# Substitutions in a minibinder against a MazG domain

The target was the NTP pyrophosphohydrolase MazG putative catalytic core domain-containing protein from Clostridium bornimense.

Target sequence: MDNKELVEVVDKAIEYCDKLEKAISNGAELFRSDKIADGSKLLLEILDAIQWVIDVAAGTKDLQTSKVDIEDVNEKLKLAIEAFENSDYNLLGDVLEYEVLEGTSNIKTSLQTVKKNK

Starting minibinder: MTREEREEKIEELFEALEELKAAADGGFDKSDLRRFREIRAAIQEIAEAGGEEPEEVVVLIYRAGKRAYDAFLRAV

Structure prediction before any mutation:
Amino acid sequence: MDNKELVEVVDKAIEYCDKLEKAISNGAELFRSDKIADGSKLLLEILDAIQWVIDVAAGTKDLQTSKVDIEDVNEKLKLAIEAFENSDYNLLGDVLEYEVLEGTSNIKTSLQTVKKNK
Amino acid sequence: MTREEREEKIEELFEALEELKAAADGGFDKSDLRRFREIRAAIQEIAEAGGEEPEEVVVLIYRAGKRAYDAFLRAV
């Protein structure tokens, strides 16, 4: 395993989590403000980005000293997807802000504990 | 399928995701969301097919999707 390439992936995923937290907050506000078209477009970008950081966290789990609960994060995503599918945009905004954002922050914390150069 | 062939196929799937996102003009619906999830699942399945360690699978997906990941960092 090329440790330098893995370190690059983890560092990028951490940077991604920072951007993702902002995007999630913005998306929550868009849905609560009934700006559904703008919110929907941003949600698709959020789902794509969060899937990648989830994948990184899952693949580096053995290297994390503070491990993230991936199944919990996936369940929070499922709640957001169900709210969107039911057109419950106030619920979707709440789930994004209070559930998905927390899941993203937990991923970031765990990725920051990945051992580098060990 | 070689690692290079898997990476190329995964790159094509990331291109399909970008096309899906671009085609969601005016928002996306349940059908678009299902297609998105299917493509993401295919990426993971292909990446894991070689039996490599989880860390190597992560690196493979990153290489194949780097253009899309870099675009998101710039957009936000």
């Amino acid at each position: 395993m090329d440790n330098k390439e893995l370190v690059e992936v983890v560092d990028k995923a951490i940077e991604y989590c920072d951007k993702l937290e902002k995007a999630i907050s913005n998306g929550a506000e868009l849905f609560r403000s009934d700006k559904i078209a703008d919110g929907s477009k941003l949600l698709l970008e959020i789902l794509d980005a969060i899937q990648w950081v989830i994948d990184v966290a899952a693949g580096t789990k053995d290297l994390q000293t503070s491990k993230v609960d991936i199944e919990d994060v996936n369940e929070k995503l499922k709640l957001a997807i169900e709210a969107f599918e039911n057109s419950d945009y106030n619920l979707l905004g709440d789930v994004l802000e209070y559930e998905v954002l927390e899941g993203t922050s937990n991923i970031k914390t765990s990725l920051q504990t990945v051992k580098k150069n060990k | 399928m070689t690692r290079e062939e898997r990476e190329e196929k995964i790159e094509e799937l990331f291109e399909a995701l970008e096309e899906l996102k671009a085609a969601a003009d005016g928002g996306f619906d349940k059908s678009d969301l299902r297609r998105f999830r299917e493509i993401r699942a295919a990426i993971q399945e292909i990446a894991e097919a070689g039996g490599e360690e989880p860390e190597e699978v992560v690196v493979l997906i990153y290489r194949a999707g780097k253009r899309a990941y870099d675009a998101f960092l710039r957009a936000v």

All structures and binding outcomes here were computed, and none was measured.

## The rim of the interface and binder helix 3

The starting design served as the template for K30Y + F36I + E55A. On binder helix 2, K30 touched target E85 and F36 lay against target L44, L47 and D48, while E55 on helix 3 met target M1 and L6. The modelled interaction stayed about the same, and the template was kept. Y30 added target I81, I36 held only target L44, and A55 left target L6 but made a backbone hydrogen bond with target G59. Gains and losses may have cancelled.

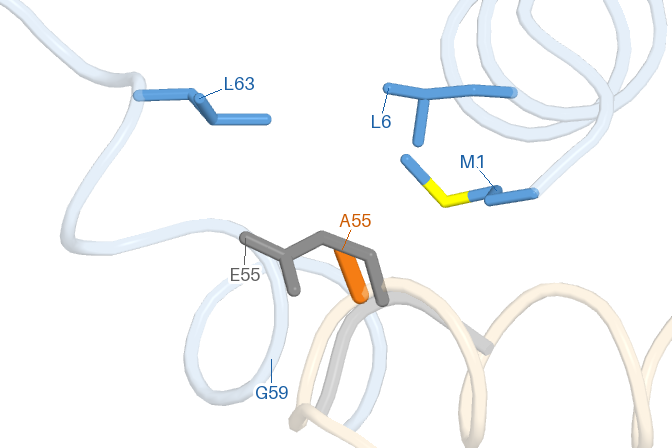
E55A near target M1, L6, G59 and L63, with the old side chain gray, the new one orange and target residues blue. Here and below, any dashes link polar atoms that lie close in one sampled model; a bond that most other predictions lack is treated as absent in the text.

In Q44R + A68L + L73M, binder Q44 and A68 had only grazed target D55 and Y16, respectively. L73 had touched target E15 and Y16, with a backbone hydrogen bond to target K19. The set was predicted to be harmless but no help, and was not adopted. R44 and L68 found no lasting partner, while M73, another flexible nonpolar residue, largely reproduced the leucine's contacts.

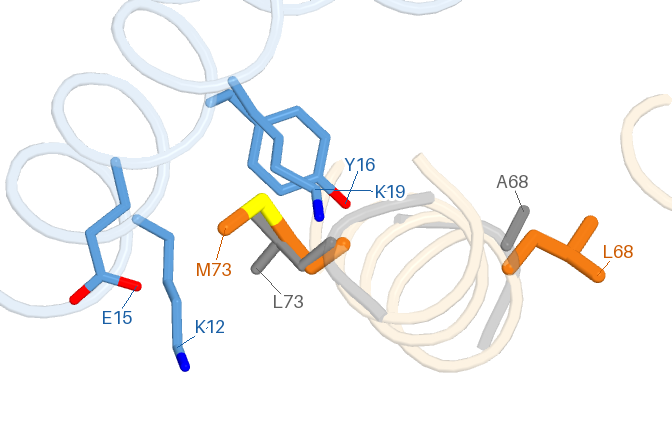
L73M and A68L with target K12, E15, Y16 and K19.

E55L + Y62W changed the residue beside target M1 and L6 along with a helix 3 tyrosine that lay against target E8, V9, K12 and W52 and hydrogen-bonded to E8. The modelled interaction got weaker, so the template stood. L55 touched target M1, G59 and T60, and W62 retained only target V9 and W52. Losing the tyrosine's hydroxyl and fit was a plausible cause, though L55 could have contributed.

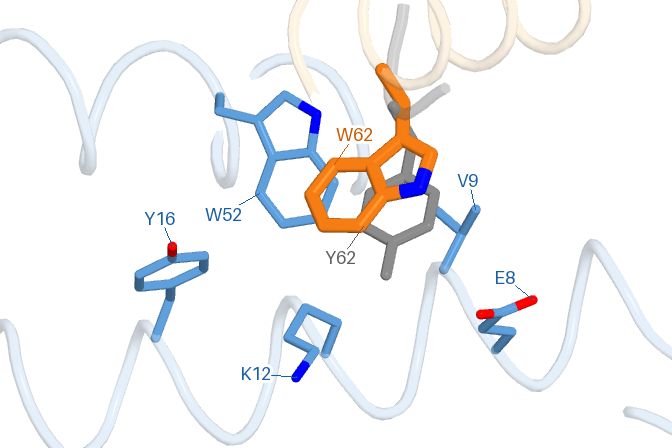
Y62W with target E8, V9, K12, Y16 and W52.

G26M + L73E replaced a helix 1 glycine that brushed target A37 and the leucine beside target E15, Y16 and K19. Predicted binding hardly moved, and neither was retained. M26 made no persistent contact. E73 formed salt bridges with target K12 and K19 but sat near target E15, whose like charge may have offset them.

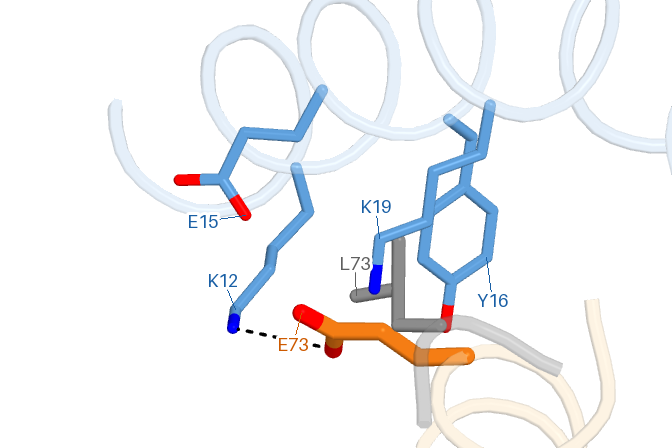
L73E among target K12, E15, Y16 and K19.

Before V58T + Y69R, binder V58 rested on target V56 and G59, and Y69 lay against target Y16 and W52, with a backbone hydrogen bond to Y16. The pair left the modelled interaction much as it was, and the template was unchanged. T58 lost target G59, while R69 kept the tyrosine's partners, probably because arginine's long chain and flat end can also lie along aromatic rings.

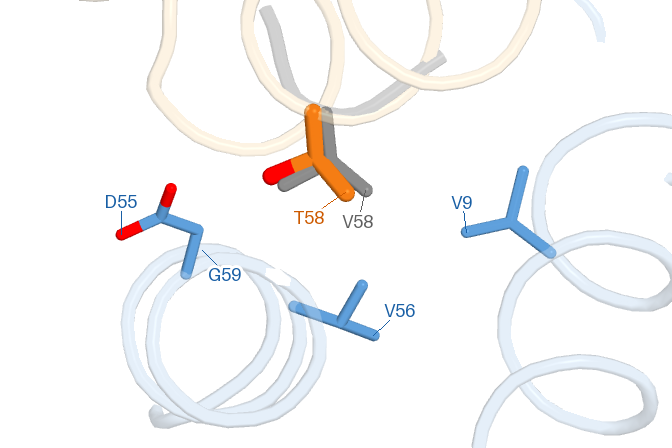
V58T with target V9, D55, V56 and G59.

E55Q alone removed the charge from the binder residue touching target M1 and L6. It was predicted to be harmless, with no gain to carry forward. Q55 kept both neighbours, suggesting that the charge mattered little there.

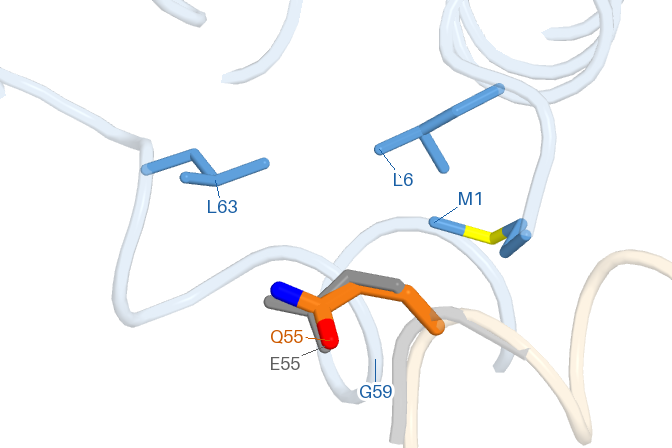
E55Q with target M1, L6, G59 and L63.

## Around target D48, W52 and Y16

R37Q + R40W altered binder helix 2. R37 had scarcely reached target I81, whereas R40 formed salt bridges with target D48 and D55 and touched target Q51. The modelled interaction got stronger, and this mutant became the template. Q37 remained marginal. W40 hydrogen-bonded to target D48 and lay against target Q51 and W52, and binder Q44 gained a hydrogen bond to target D55. An indole offers both a broad surface and a hydrogen-bond donor, which made W40 the likelier contributor, although it was not tested alone.

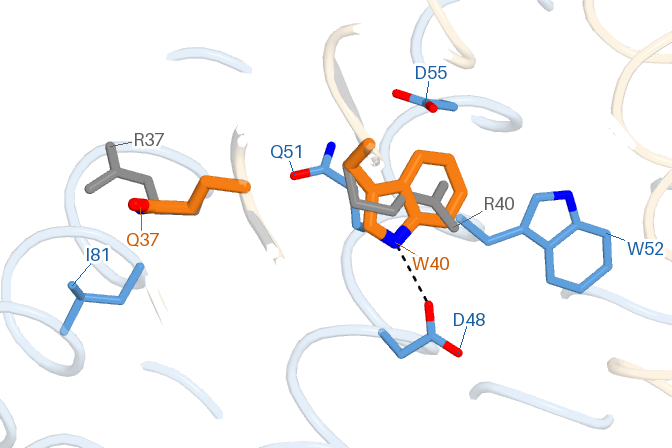
R40W and R37Q with target D48, Q51, W52, D55 and I81.

Y69R was then made by itself. In this template, Y69 contacted target Y16 and W52, with a backbone hydrogen bond to the former and a hydrogen bond to the latter. The substitution was predicted to be helpful and was carried forward. R69 stayed against both rings, added another hydrogen bond to target Y16 and formed a salt bridge with target D48. That bridge had not appeared in V58T + Y69R, when binder R40 still paired with the aspartate. Removing R40 may have freed this charge partner, though V58T also clouded the comparison.

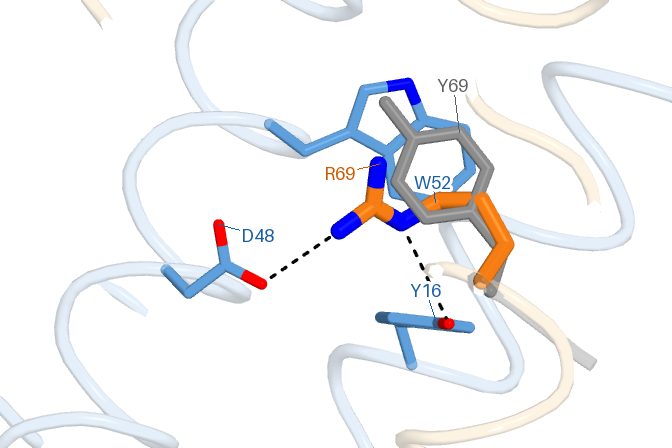
Y69R with target Y16, D48 and W52.

Y62R + A68Y + L73W replaced the tyrosine bonded to target E8, the alanine at the fringe of target Y16, and the leucine against target E15, Y16 and K19. The modelled interaction became far weaker, and the mutant was dropped. R62 paired with target E5 and touched target V9 but left target E8, K12 and W52, and binder K66 lost its salt bridge to target E8. Y68 hydrogen-bonded to target D48, and W73 added target K12. The new contacts apparently could not replace the tyrosine's, though the blame could not be divided.

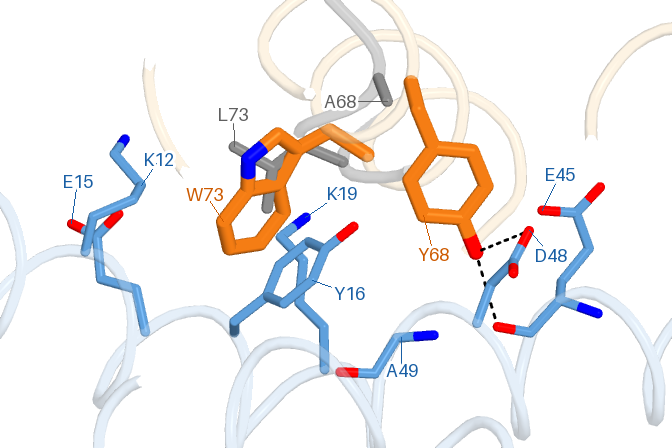
L73W and A68Y with target K12, E15, Y16, K19, E45, D48 and A49.

L73E returned on its own, again replacing the leucine against target E15, Y16 and K19. It made no real difference to predicted binding, so leucine stayed. E73 bridged to target K12 and still touched target Y16, but lost target K19 and lay near the negative target E15. This mixed-charge patch seemed to offer glutamate no net advantage.

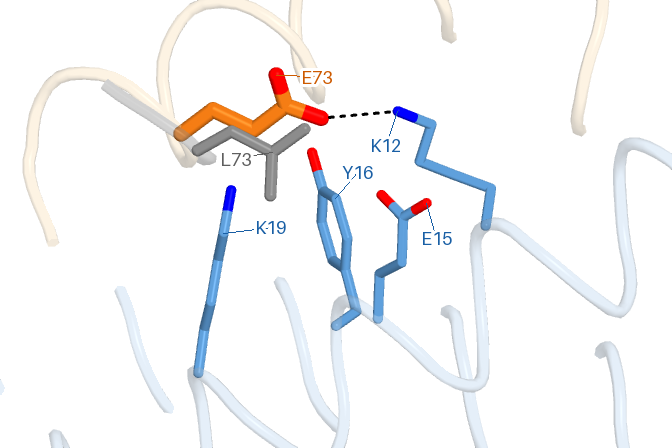
L73E beside target K12, E15, Y16 and K19.

## Both flanks and the central acidic patch

In K21L + L33Y, the helix 1 lysine had lain along target L44, E45 and D48, forming salt bridges with both acids, and L33 had touched target E85. The pair was predicted to be harmful and was discarded. L21 still touched target L44 and D48 but could not pair with a charge, and binder D25 lost its bridge to target K41. Y33 shifted to target L47 and I81. The lost charge pairs were the likeliest explanation, although neither substitution was isolated.

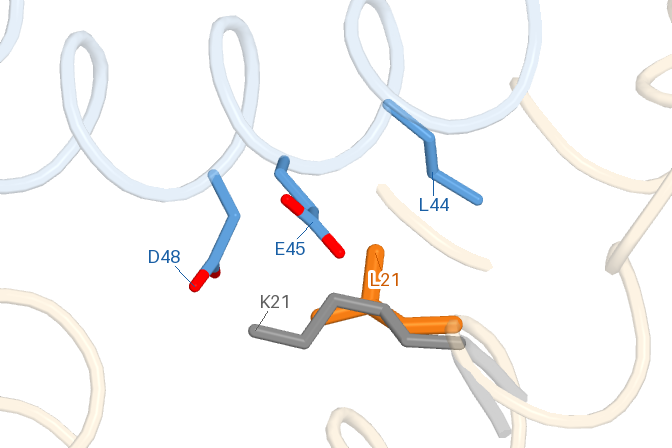
K21L with target L44, E45 and D48.

E55S + Y62E exchanged the glutamate now touching target L6 and the tyrosine spanning target E8, V9, K12 and W52. The result was a weaker modelled interaction, and the template remained. S55 kept target L6 and made a backbone hydrogen bond with target G59. E62 bridged to target K12 and touched target V9, but lost target E8 and W52, and the bridge from binder K66 to target E8 disappeared. Since position 55 had tolerated other residues, suspicion fell mainly on losing Y62.

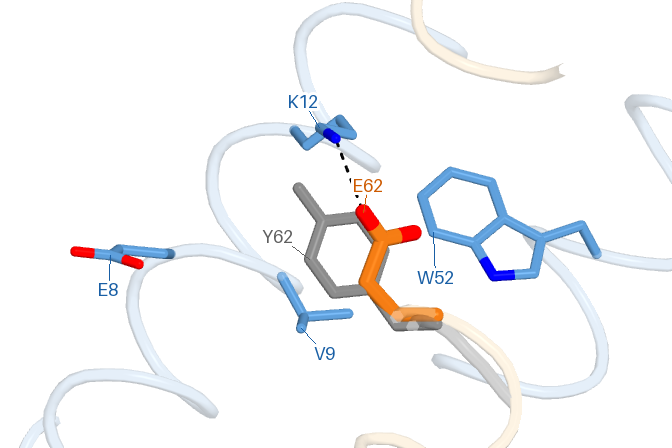
Y62E with target E8, V9, K12 and W52.

E55Q was repeated on this template, where the glutamate contacted target L6. The modelled interaction was essentially unchanged, and E55 was retained. Q55 touched target L6 and L63, again suggesting indifference to charge at this spot.

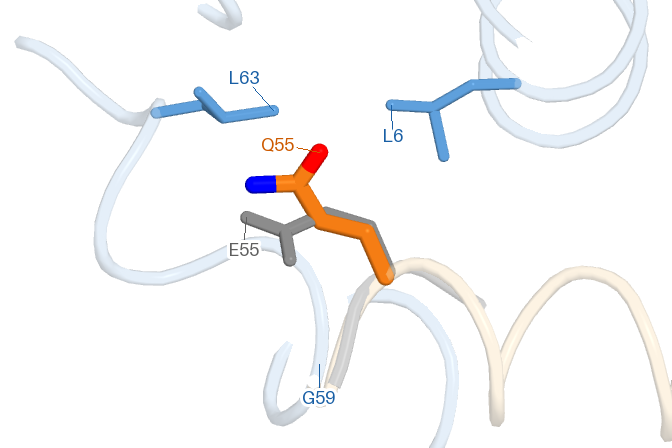
E55Q beside target L6, G59 and L63.

L17F + R69S replaced a helix 1 leucine that just reached target D48 and the arginine engaging target Y16, W52 and D48. The prediction was strongly harmful, and both were rejected. F17 touched target L44, but S69 had no stable contact, and binder W40 lost its hydrogen bond to target D48. Serine was probably too short to stand in for arginine, although a share of the damage from F17 could not be excluded.

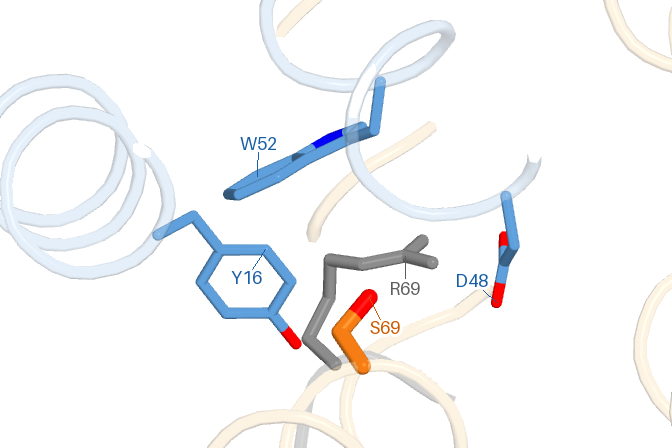
R69S with target Y16, D48 and W52.

For E18L + L33I, the original residues were a helix 1 glutamate near the like-charged target D48 and the leucine touching target E85. The substitutions were predicted to be harmless, without improving on the template, which was kept. L18 had no regular target partner, and I33 moved to target I81 and F84. The apparent repulsion at E18 may have cost little.

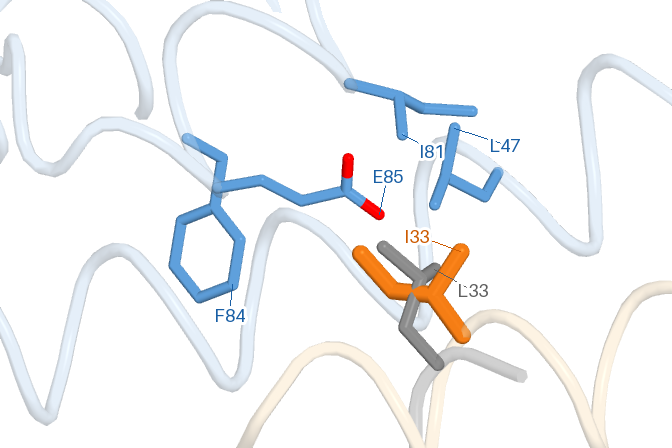
L33I with target L47, I81, F84 and E85.

Q44E + V58Y changed the binder glutamine hydrogen-bonded to target D55 and the valine seated on target V9, V56 and G59. The modelled interaction got much weaker, and the mutant was set aside. E44 hydrogen-bonded to target Q51 but put a negative charge beside target D55. Y58 added target L6 and T60, while binder E55 and V59 lost target L6. Repulsion, crowding by the larger ring, or both could have been responsible.

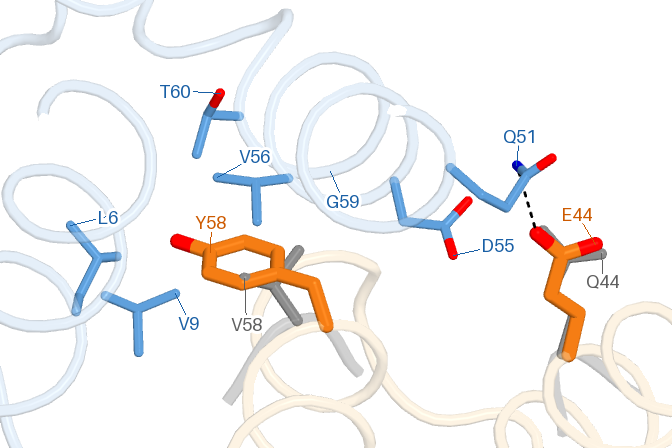
V58Y and Q44E with target L6, V9, Q51, D55, V56, G59 and T60.

## The loop after binder helix 1 and the helix faces

In D25E + F28L + E48R, binder D25 had formed a salt bridge with target K41, and the loop residue F28 had rested on target S40, L44 and F84. Binder E48, on helix 2, had no sustained target contact. Together they strengthened the modelled interaction and gave a new template. E25 and L28 kept their predecessors' partners, R48 remained out of contact, and binder L33 moved from target E85 to F84. These contacts did not clearly explain the gain. A better local fit or a less negative binder facing an acidic target might have helped.

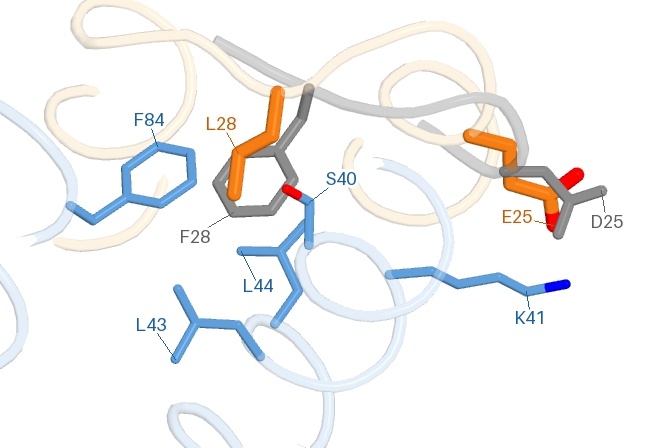
F28L and D25E with target S40, K41, L43, L44 and F84.

L20F + Y62R replaced binder L20, which only skimmed target L44, and the tyrosine contacting target E8, V9, K12 and W52. The modelled interaction was far weaker, and the template was retained. The mutant could not be placed reliably on the target, so its contacts were unknown. The outcome matched the other Y62 replacements, but the bulkier F20 might also have disturbed the binder's fold.

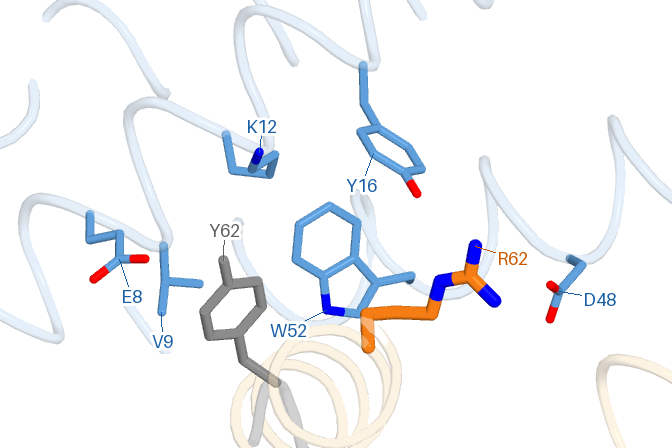
Y62R, with the mutant laid onto the template's pose, beside target E8, V9, K12, Y16, D48 and W52.

## What the predictions favored for this target

The best design carried D25E + F28L + R37Q + R40W + E48R + Y69R. Its modelled interaction was far stronger than that of the starting design, and its interface was predicted with confidence.

Final minibinder: MTREEREEKIEELFEALEELKAAAEGGLDKSDLRRFQEIWAAIQEIARAGGEEPEEVVVLIYRAGKRARDAFLRAV

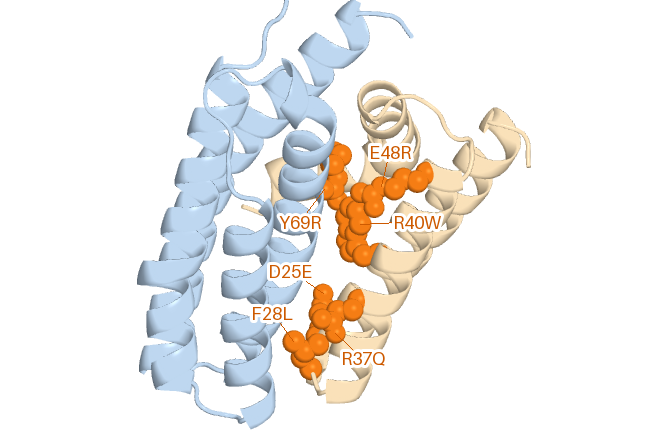
The whole final complex, with the target pale blue, the binder pale orange and side chains that differ from the start as orange spheres.

At the centre, the predictions favored binder residues that combined packing with polar bonds around target D48: R69 against target Y16 and W52, W40 against target Q51 and W52, and K21 bridging to target E45 as well. Position 62 appeared to need tyrosine, whose ring and hydroxyl suited target E8, V9, K12 and W52. Every mutant replacing it had weaker predicted binding, though each carried other substitutions too.

Around these, the favored design kept a compact V58, a neutral Q44 beside target D55, an acid at position 25 for target K41, and nonpolar L28, F36 and F72 against the target's leucines. Binder positions 55 and 73 tolerated varied side chains.

The predictions argued against shortening R69, removing the charge of K21, or combining an acid at binder position 44 with a bulky ring at 58. New contacts alone did not ensure stronger predicted binding, especially when established ones were lost.